# Shaping a minibinder against dihydrofolate reductase

An arginine projects from a helix of Thoracicalcarea dihydrofolate reductase, offering a binder both a positive charge and a long stem to lean against. The surrounding site mixes other basic residues with phenylalanines and prolines. Every structure and verdict on binding here comes from computation, not measurement.

Target sequence: MRKMNIVAAMASNRGIGCNGDLPWRLKKEFKHFTSLIRRLDDPSKKNAVILGRKTWESVPATSRPIKGKINVIVTSQADYTASGEDVYVAHSLEEAMTLLSSPPLSDTVETVWNLGGSYIYKEAIDKKLVDKMYLTRIRKEFDADVFFPLYSDDDFEPASDPDVPSEVQEENGVEWTYHVLKMK

Starting binder, 70 residues: SPYTLEELREILEDLARDTPDPLFDRLMDEALAAAEAGDKAGYRAAMDGLMAEFSDYWPILSQIRPSLDQ

Modelled complex:
């Protein structure tokens, strides 16, 4: 069974969303996010994105499906449909990972990115389906109603990635740091 | 508006450097020309085109799309 990477940005209170949107506007952070999920070592392949149903529906309709990616929507709703080439519906995270680990997708998908939300992050961590977490820690509190799940620091070790800067980032008076964590 | 014309240009030109596609360039030019002219409908249409055709940029594009809505 292949593993996935998590990519997430969170406020100092671990907030990741508020009223169906991000609490901040940090264009350098958004560009970093996009560059990670675009990154391919093999140009004949595609990356896949896993999204919970609510996160999928929060992507603007004009931007669904996310082009250039295999899109896997995870939902417990048995009759949920989403259409399009390279769009799949899975009814559990295990089903999504089984799909991505089987032909033809096992041959065509390079990296699997978990884009959340909170429940899909938590399930991946709890079930040990994570290879790495790419976390942005924003040094400011924002009002939030959705949060990144608690996890044990002992389950992860620091890692490095040449495409992830180690220095403090800044935009419009807001500072953040990037962290790469490998699941033990 | 949360972004000035100069900020919009910088963001879109930075994305264009990573996106060697004449369609991106054309839609970017339309968006910037509309923004300069205060043409809210033209700006929105060009930005919707970028969001449809280059949709993995949606986090950046959705943040700058409302720039003329105020």

Each trial mutates the reference, meaning the best design so far, and is compared with it. All mutations are in the binder.

## Trial 1

Binder Tyr57, in the loop between helices 3 and 4, rests against target Thr34 and Arg38. What does p.Tyr57Gln do?

Result: The variant is predicted to bind far worse, with no reliable placement on the target. Glutamine can form hydrogen bonds, but probably cannot replace the broad ring lying against the arginine.

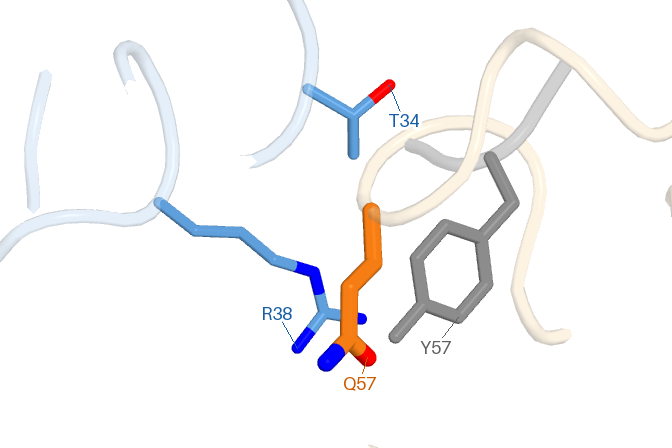
The p.Tyr57Gln variant laid onto the reference pose, with the old side chain gray, the new one orange, and target Thr34 and Arg38 blue. Here and below, any dashes link polar atoms that lie close in one sampled model; the description keeps to bonds found in a majority of the models.

## Trial 2

In the same loop, binder Ser55 touches target Ser63 and hydrogen-bonds to the backbone of target Pro65 and Lys67. How does p.Ser55Met fare?

Result: It is expected to reduce affinity sharply, and no dependable complex emerges. Methionine lacks the hydroxyl for those bonds and may be too large to sit so near the target's backbone.

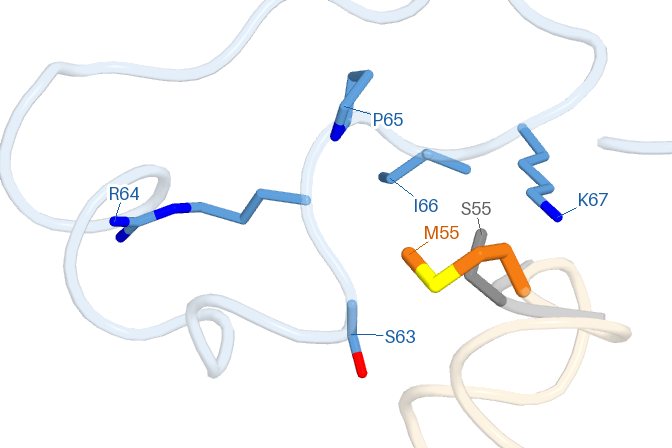
Binder p.Ser55Met beside target Ser63, Pro65 and Lys67.

## Trial 3

In helix 4, binder Trp58 nestles among target Phe33, Val59, Pro60, Ser63 and Ile66, while binder Gln63 touches and hydrogen-bonds to target Arg25. What follows from p.Trp58Pro with p.Gln63Asp?

Result: The pair is predicted to impair binding severely, leaving the binder's position uncertain. Losing a large ring from a mostly hydrophobic patch is a plausible cause, as is proline's constraint on the backbone, but this trial cannot separate the mutations.

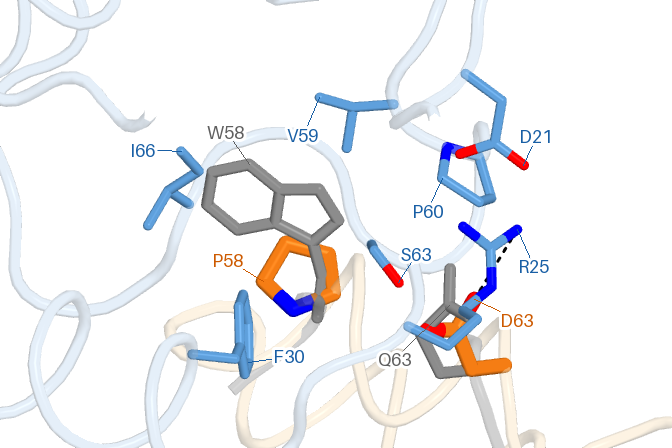
Binder p.Trp58Pro and p.Gln63Asp with target Arg25, Phe30, Val59, Pro60 and Ile66.

## Trial 4

Binder Ala52, in helix 3, only grazes target Thr62 and Lys67, while binder Ser55 bonds to the target's backbone. What happens with p.Ala52Ser and p.Ser55Glu?

Result: Much worse binding is predicted, without a trustworthy pose. Either mutation could contribute, although glutamate, like methionine, is longer than serine and cannot donate its hydrogen bond.

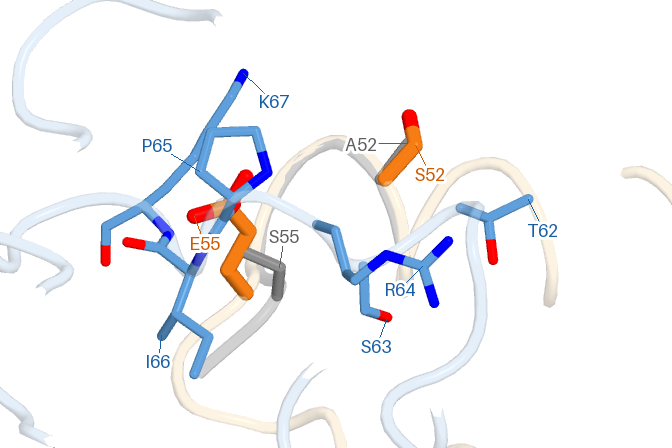
The p.Ala52Ser and p.Ser55Glu variant laid onto the reference pose near target Thr62, Ser63, Pro65 and Lys67.

## Trial 5

Binder loop residue Asp56 lies against target Arg38 and forms salt bridges with it and target Lys69. What is the effect of p.Asp56Glu?

Result: The mutation is expected to reduce affinity. Glu56 keeps both bridges and adds packing and a backbone hydrogen bond with target Thr34, while binder Asp18 and Tyr57 gain hydrogen bonds to Arg38. However, binder Trp58 loses target Phe33, and binder Ile60 loses target Lys31. The longer side chain may preserve charge pairing at the cost of nearby packing.

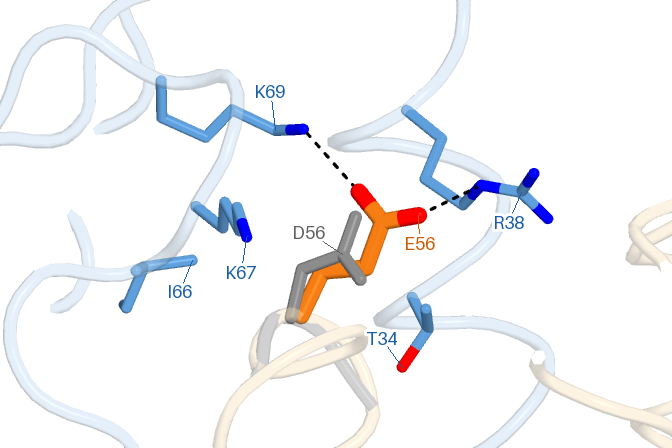
Binder p.Asp56Glu among target Thr34, Arg38 and Lys69.

## Trial 6

Binder Tyr3, near the amino terminus, has no consistent target contact, whereas binder Ser55 bonds to the backbone of target Pro65 and Lys67. How do p.Tyr3Arg and p.Ser55Gly fare together?

Result: This variant is predicted to bind far worse and cannot be placed with confidence. Glycine removes the hydroxyl and loosens the loop. A missing hydroxyl would explain all three Ser55 replacements better than bulk alone, though the new arginine may also contribute here.

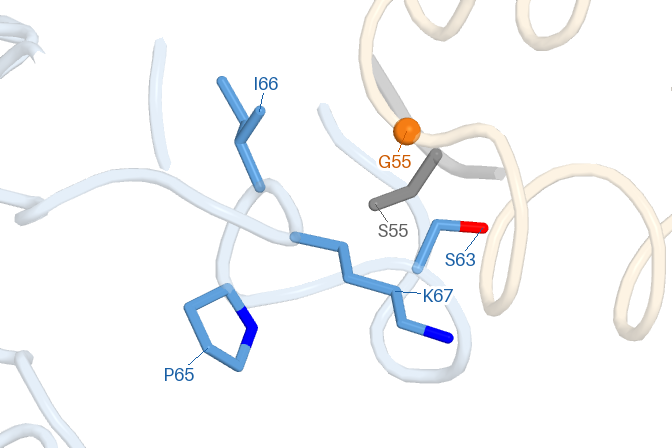
Binder p.Ser55Gly next to target Ser63, Pro65, Ile66 and Lys67.

## Trial 7

Binder Gln63 meets target Arg25 through packing and a hydrogen bond. What does p.Gln63Asp do alone?

Result: It is predicted to improve binding and is carried into the new reference. Asp63 stays against Arg25 and now forms a salt bridge, while binder Tyr3 settles against target Lys27. A negative charge probably suits this basic edge better than a neutral amide. That points to p.Trp58Pro as the likely problem in trial 3.

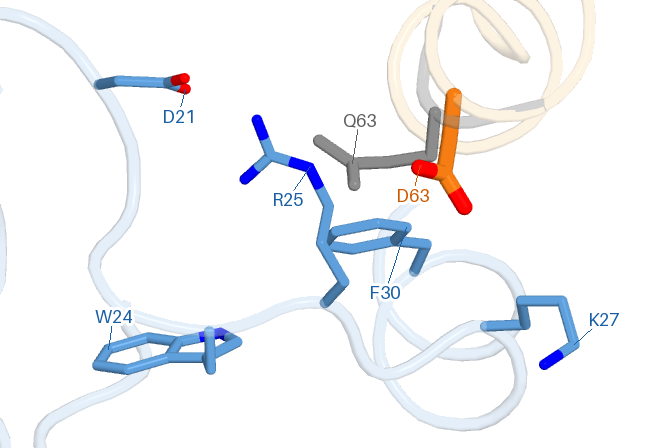
Binder p.Gln63Asp near target Arg25, Lys27 and Phe30.

## Trial 8

In this reference, binder Asp56 contacts target Thr34 and pairs with target Arg38 and Lys69, while binder Asp63 pairs with target Arg25. What comes of p.Asp56Ser plus p.Asp63Tyr?

Result: Together they are expected to reduce affinity greatly. Ser56 hydrogen-bonds with Thr34 and Arg38, and Tyr63 lies against Arg25 and target Phe30, but the salt bridges at both positions disappear. Neutral contacts seem a poor substitute, though each mutation's share is unknown.

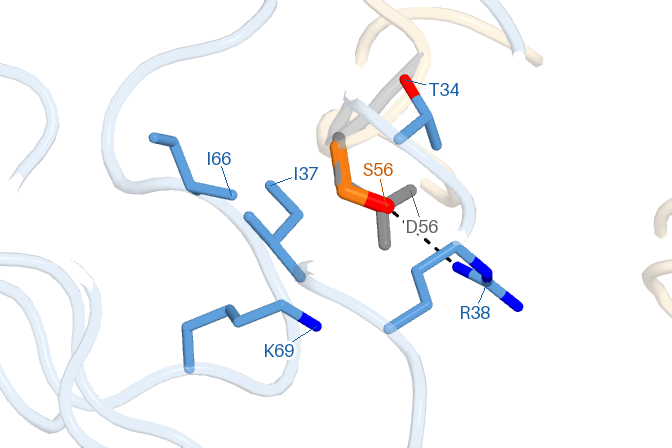
Binder p.Asp56Ser with target Thr34, Arg38 and Lys69.

## Trial 9

Binder Ala52 skims target Thr62 and Lys67, and binder Ser62, in helix 4, hardly reaches target Pro60. What do p.Ala52Ser and p.Ser62Asp change?

Result: Predicted binding is about the same, so the reference stands. Ser52 remains peripheral, Asp62 rests on Pro60, and binder Asp56 loses its packing with target Thr34. These shifts may be minor or may cancel.

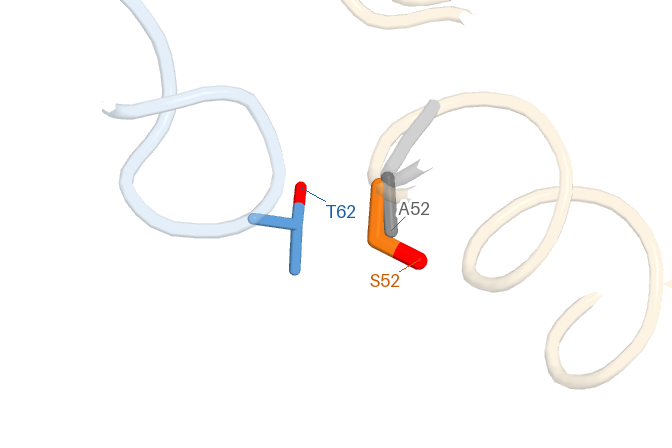
Binder p.Ala52Ser beside target Thr62.

## Trial 10

Binder Ala52 makes only glancing contact with target Thr62 and Lys67. How does p.Ala52Ser behave by itself?

Result: Expected affinity is essentially unchanged, and the mutation is not kept. Serine touches the same residues just as lightly, so its hydroxyl apparently finds nothing useful to do.

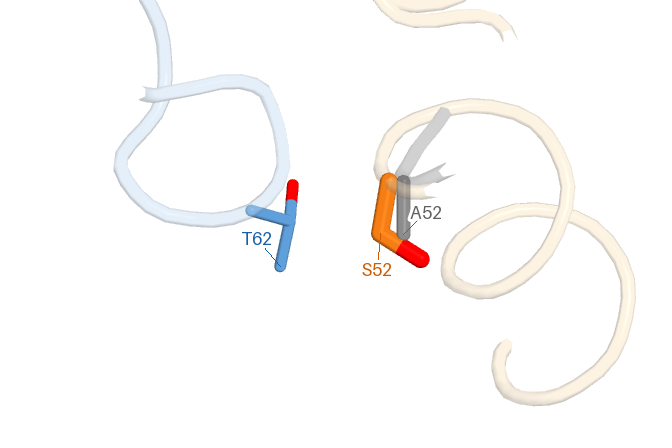
Target Thr62 and the binder's p.Ala52Ser.

## Trial 11

Binder Ile11, in helix 1, leans on target Lys27, while binder Ala52 brushes target Thr62 and Lys67. What happens when p.Ile11Leu accompanies p.Ala52Ser?

Result: The combination is predicted to impair binding. Both positions keep their contacts, which therefore do not explain the loss. Since p.Ala52Ser alone is neutral, leucine's different branching is the likelier cause.

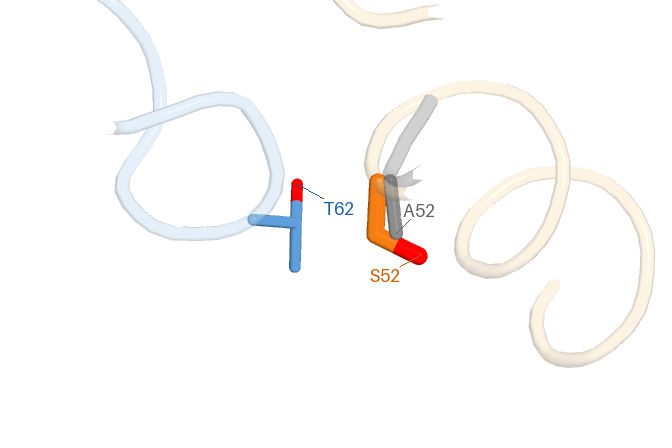
The p.Ala52Ser site, shown with target Thr62.

## Trial 12

Binder loop residue Phe54 has only marginal contact with target Arg38. What is the outcome of p.Phe54Ile?

Result: Binding is predicted to be far worse, and no reliable arrangement of the complex is found. Direct contacts do not account for this. The ring may support the binder's own structure, positioning the loop residues that follow it.

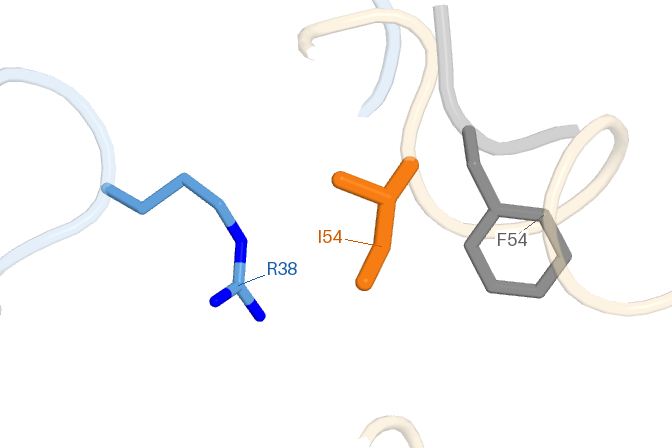
Binder p.Phe54Ile near target Arg38.

## Trial 13

Binder Ala52 sits just within reach of target Thr62 and Lys67. What does p.Ala52Val bring?

Result: The variant is predicted to bind worse, even though valine now presses against Thr62. With alanine and serine both tolerated, the branched side chain may crowd this spot or suit helix 3 poorly.

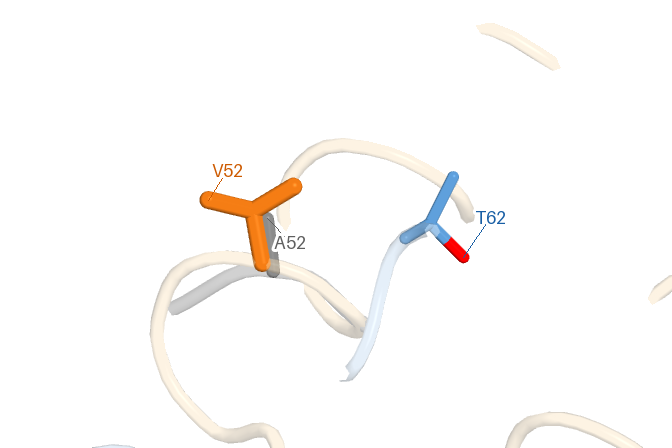
Binder p.Ala52Val alongside target Thr62.

## Trial 14

Binder Asp56 touches target Thr34 and bridges to target Arg38 and Lys69. How does p.Asp56Leu compare?

Result: It is expected to reduce affinity. Leucine contacts target Thr34, Ile37, Arg38 and Ile66 but forms no salt bridges. Binder Asp18 and Tyr57 gain hydrogen bonds to Arg38, yet Tyr57 loses its packing there, and binder Trp58 loses target Phe33 and Ile66. Taken with the glutamate result, this suggests that the position needs both a short side chain and a negative charge.

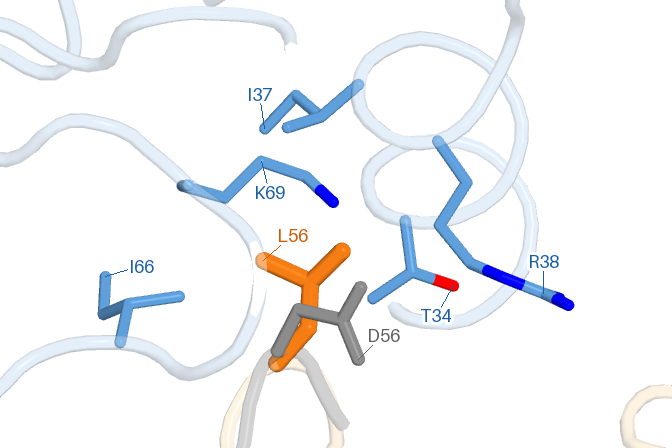
Binder p.Asp56Leu among target Thr34, Ile37, Arg38, Ile66 and Lys69.

## Trial 15

In helix 4, binder Pro59 sits against target Phe30 and Phe33, and binder Ser62 scarcely meets target Pro60. What follows from p.Pro59Met with p.Ser62Asp?

Result: The pair is expected to enhance affinity greatly, and both mutations enter the reference. Met59 spans target Arg25 and Phe30, while Asp62 lies against Pro60. New hydrogen bonds link binder Tyr3 to target Lys27, and binder Thr19 and Tyr57 to target Arg38.

Flexible methionine may fit the surface better and let the binder settle. Trial 9 shows no evident benefit from Asp62, which hints at a larger role for Met59, but methionine is not tested alone and the two may cooperate.

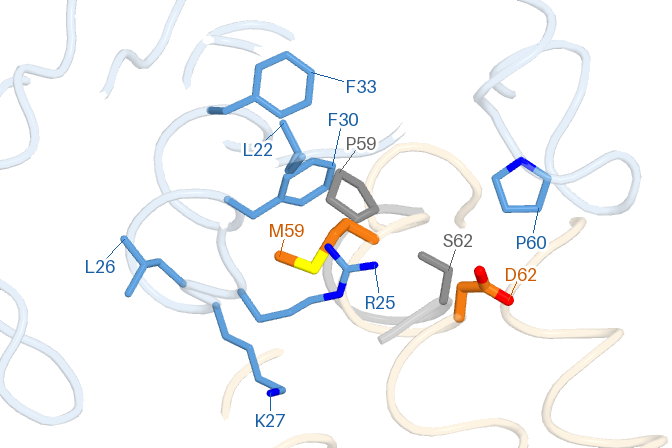
Binder p.Pro59Met and p.Ser62Asp with target Arg25, Phe30, Phe33 and Pro60.

## Trial 16

Binder Glu53, in helix 3, forms a salt bridge with target Lys67, and binder Asp63 now pairs with target Arg25 and Lys27. What do p.Glu53Val and p.Asp63Glu do?

Result: They are predicted to impair binding severely. Val53 only grazes Lys67, and Glu63 only grazes Lys27. Binder Met51 loses target Pro60 and Ser63, and binder Thr19 loses its bond to target Arg38. New packing of binder Trp58 with target Ser63 and binder Met59 with target Leu22 does not compensate. The lost salt bridges probably matter, though neither mutation can be blamed alone.

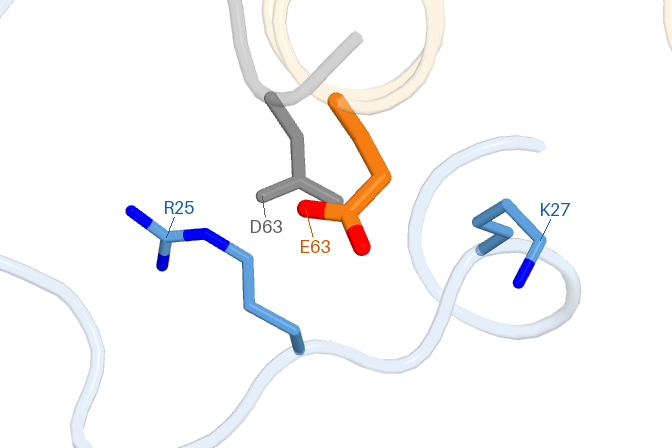
Binder p.Asp63Glu near target Arg25 and Lys27.

## Which design comes out best?

The best design carries p.Pro59Met, p.Ser62Asp and p.Gln63Asp. It is predicted to bind far better than the start, with a confidently modelled interface.

Final sequence: SPYTLEELREILEDLARDTPDPLFDRLMDEALAAAEAGDKAGYRAAMDGLMAEFSDYWMILDDIRPSLDQ

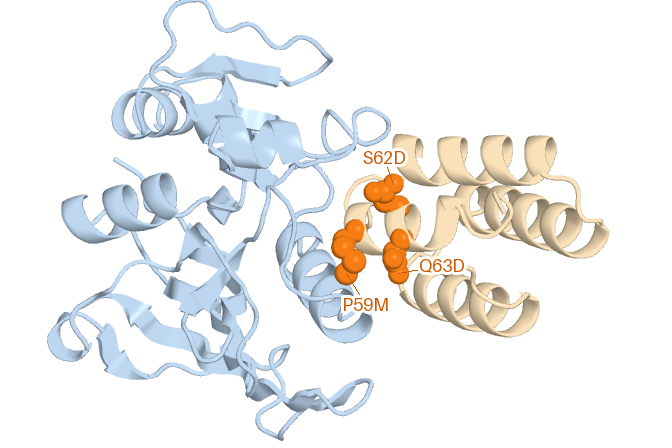
The final complex, with the target pale blue, the binder pale orange and the side chains that differ from the start as orange spheres.

## What does this target want from a binder?

The predictions favor a closely fitted binder loop. Ser55 supplies a small hydroxyl for the target's backbone, Asp56 a short acid for target Arg38 and Lys69, and Tyr57 a ring for target Thr34 and Arg38. Binder Phe54 appears to need its ring despite making little contact.

In helix 4, they favor bulky Trp58 on the hydrophobic patch around target Phe33 and Ile66, and flexible Met59 on target Phe30, together with binder Asp62. Acids suit the basic rim: binder Asp63 meets target Arg25 and Lys27, binder Glu53 meets target Lys67, and the untested binder Asp14 and Asp18 meet target Lys31.

The predictions argue against replacing binder Ser55, removing the rings at 54, 57 or 58, enlarging Asp56, putting valine at 52 or giving up salt bridges, and probably against leucine at 11. An added contact does not ensure better predicted binding, especially when it disturbs the packing nearby.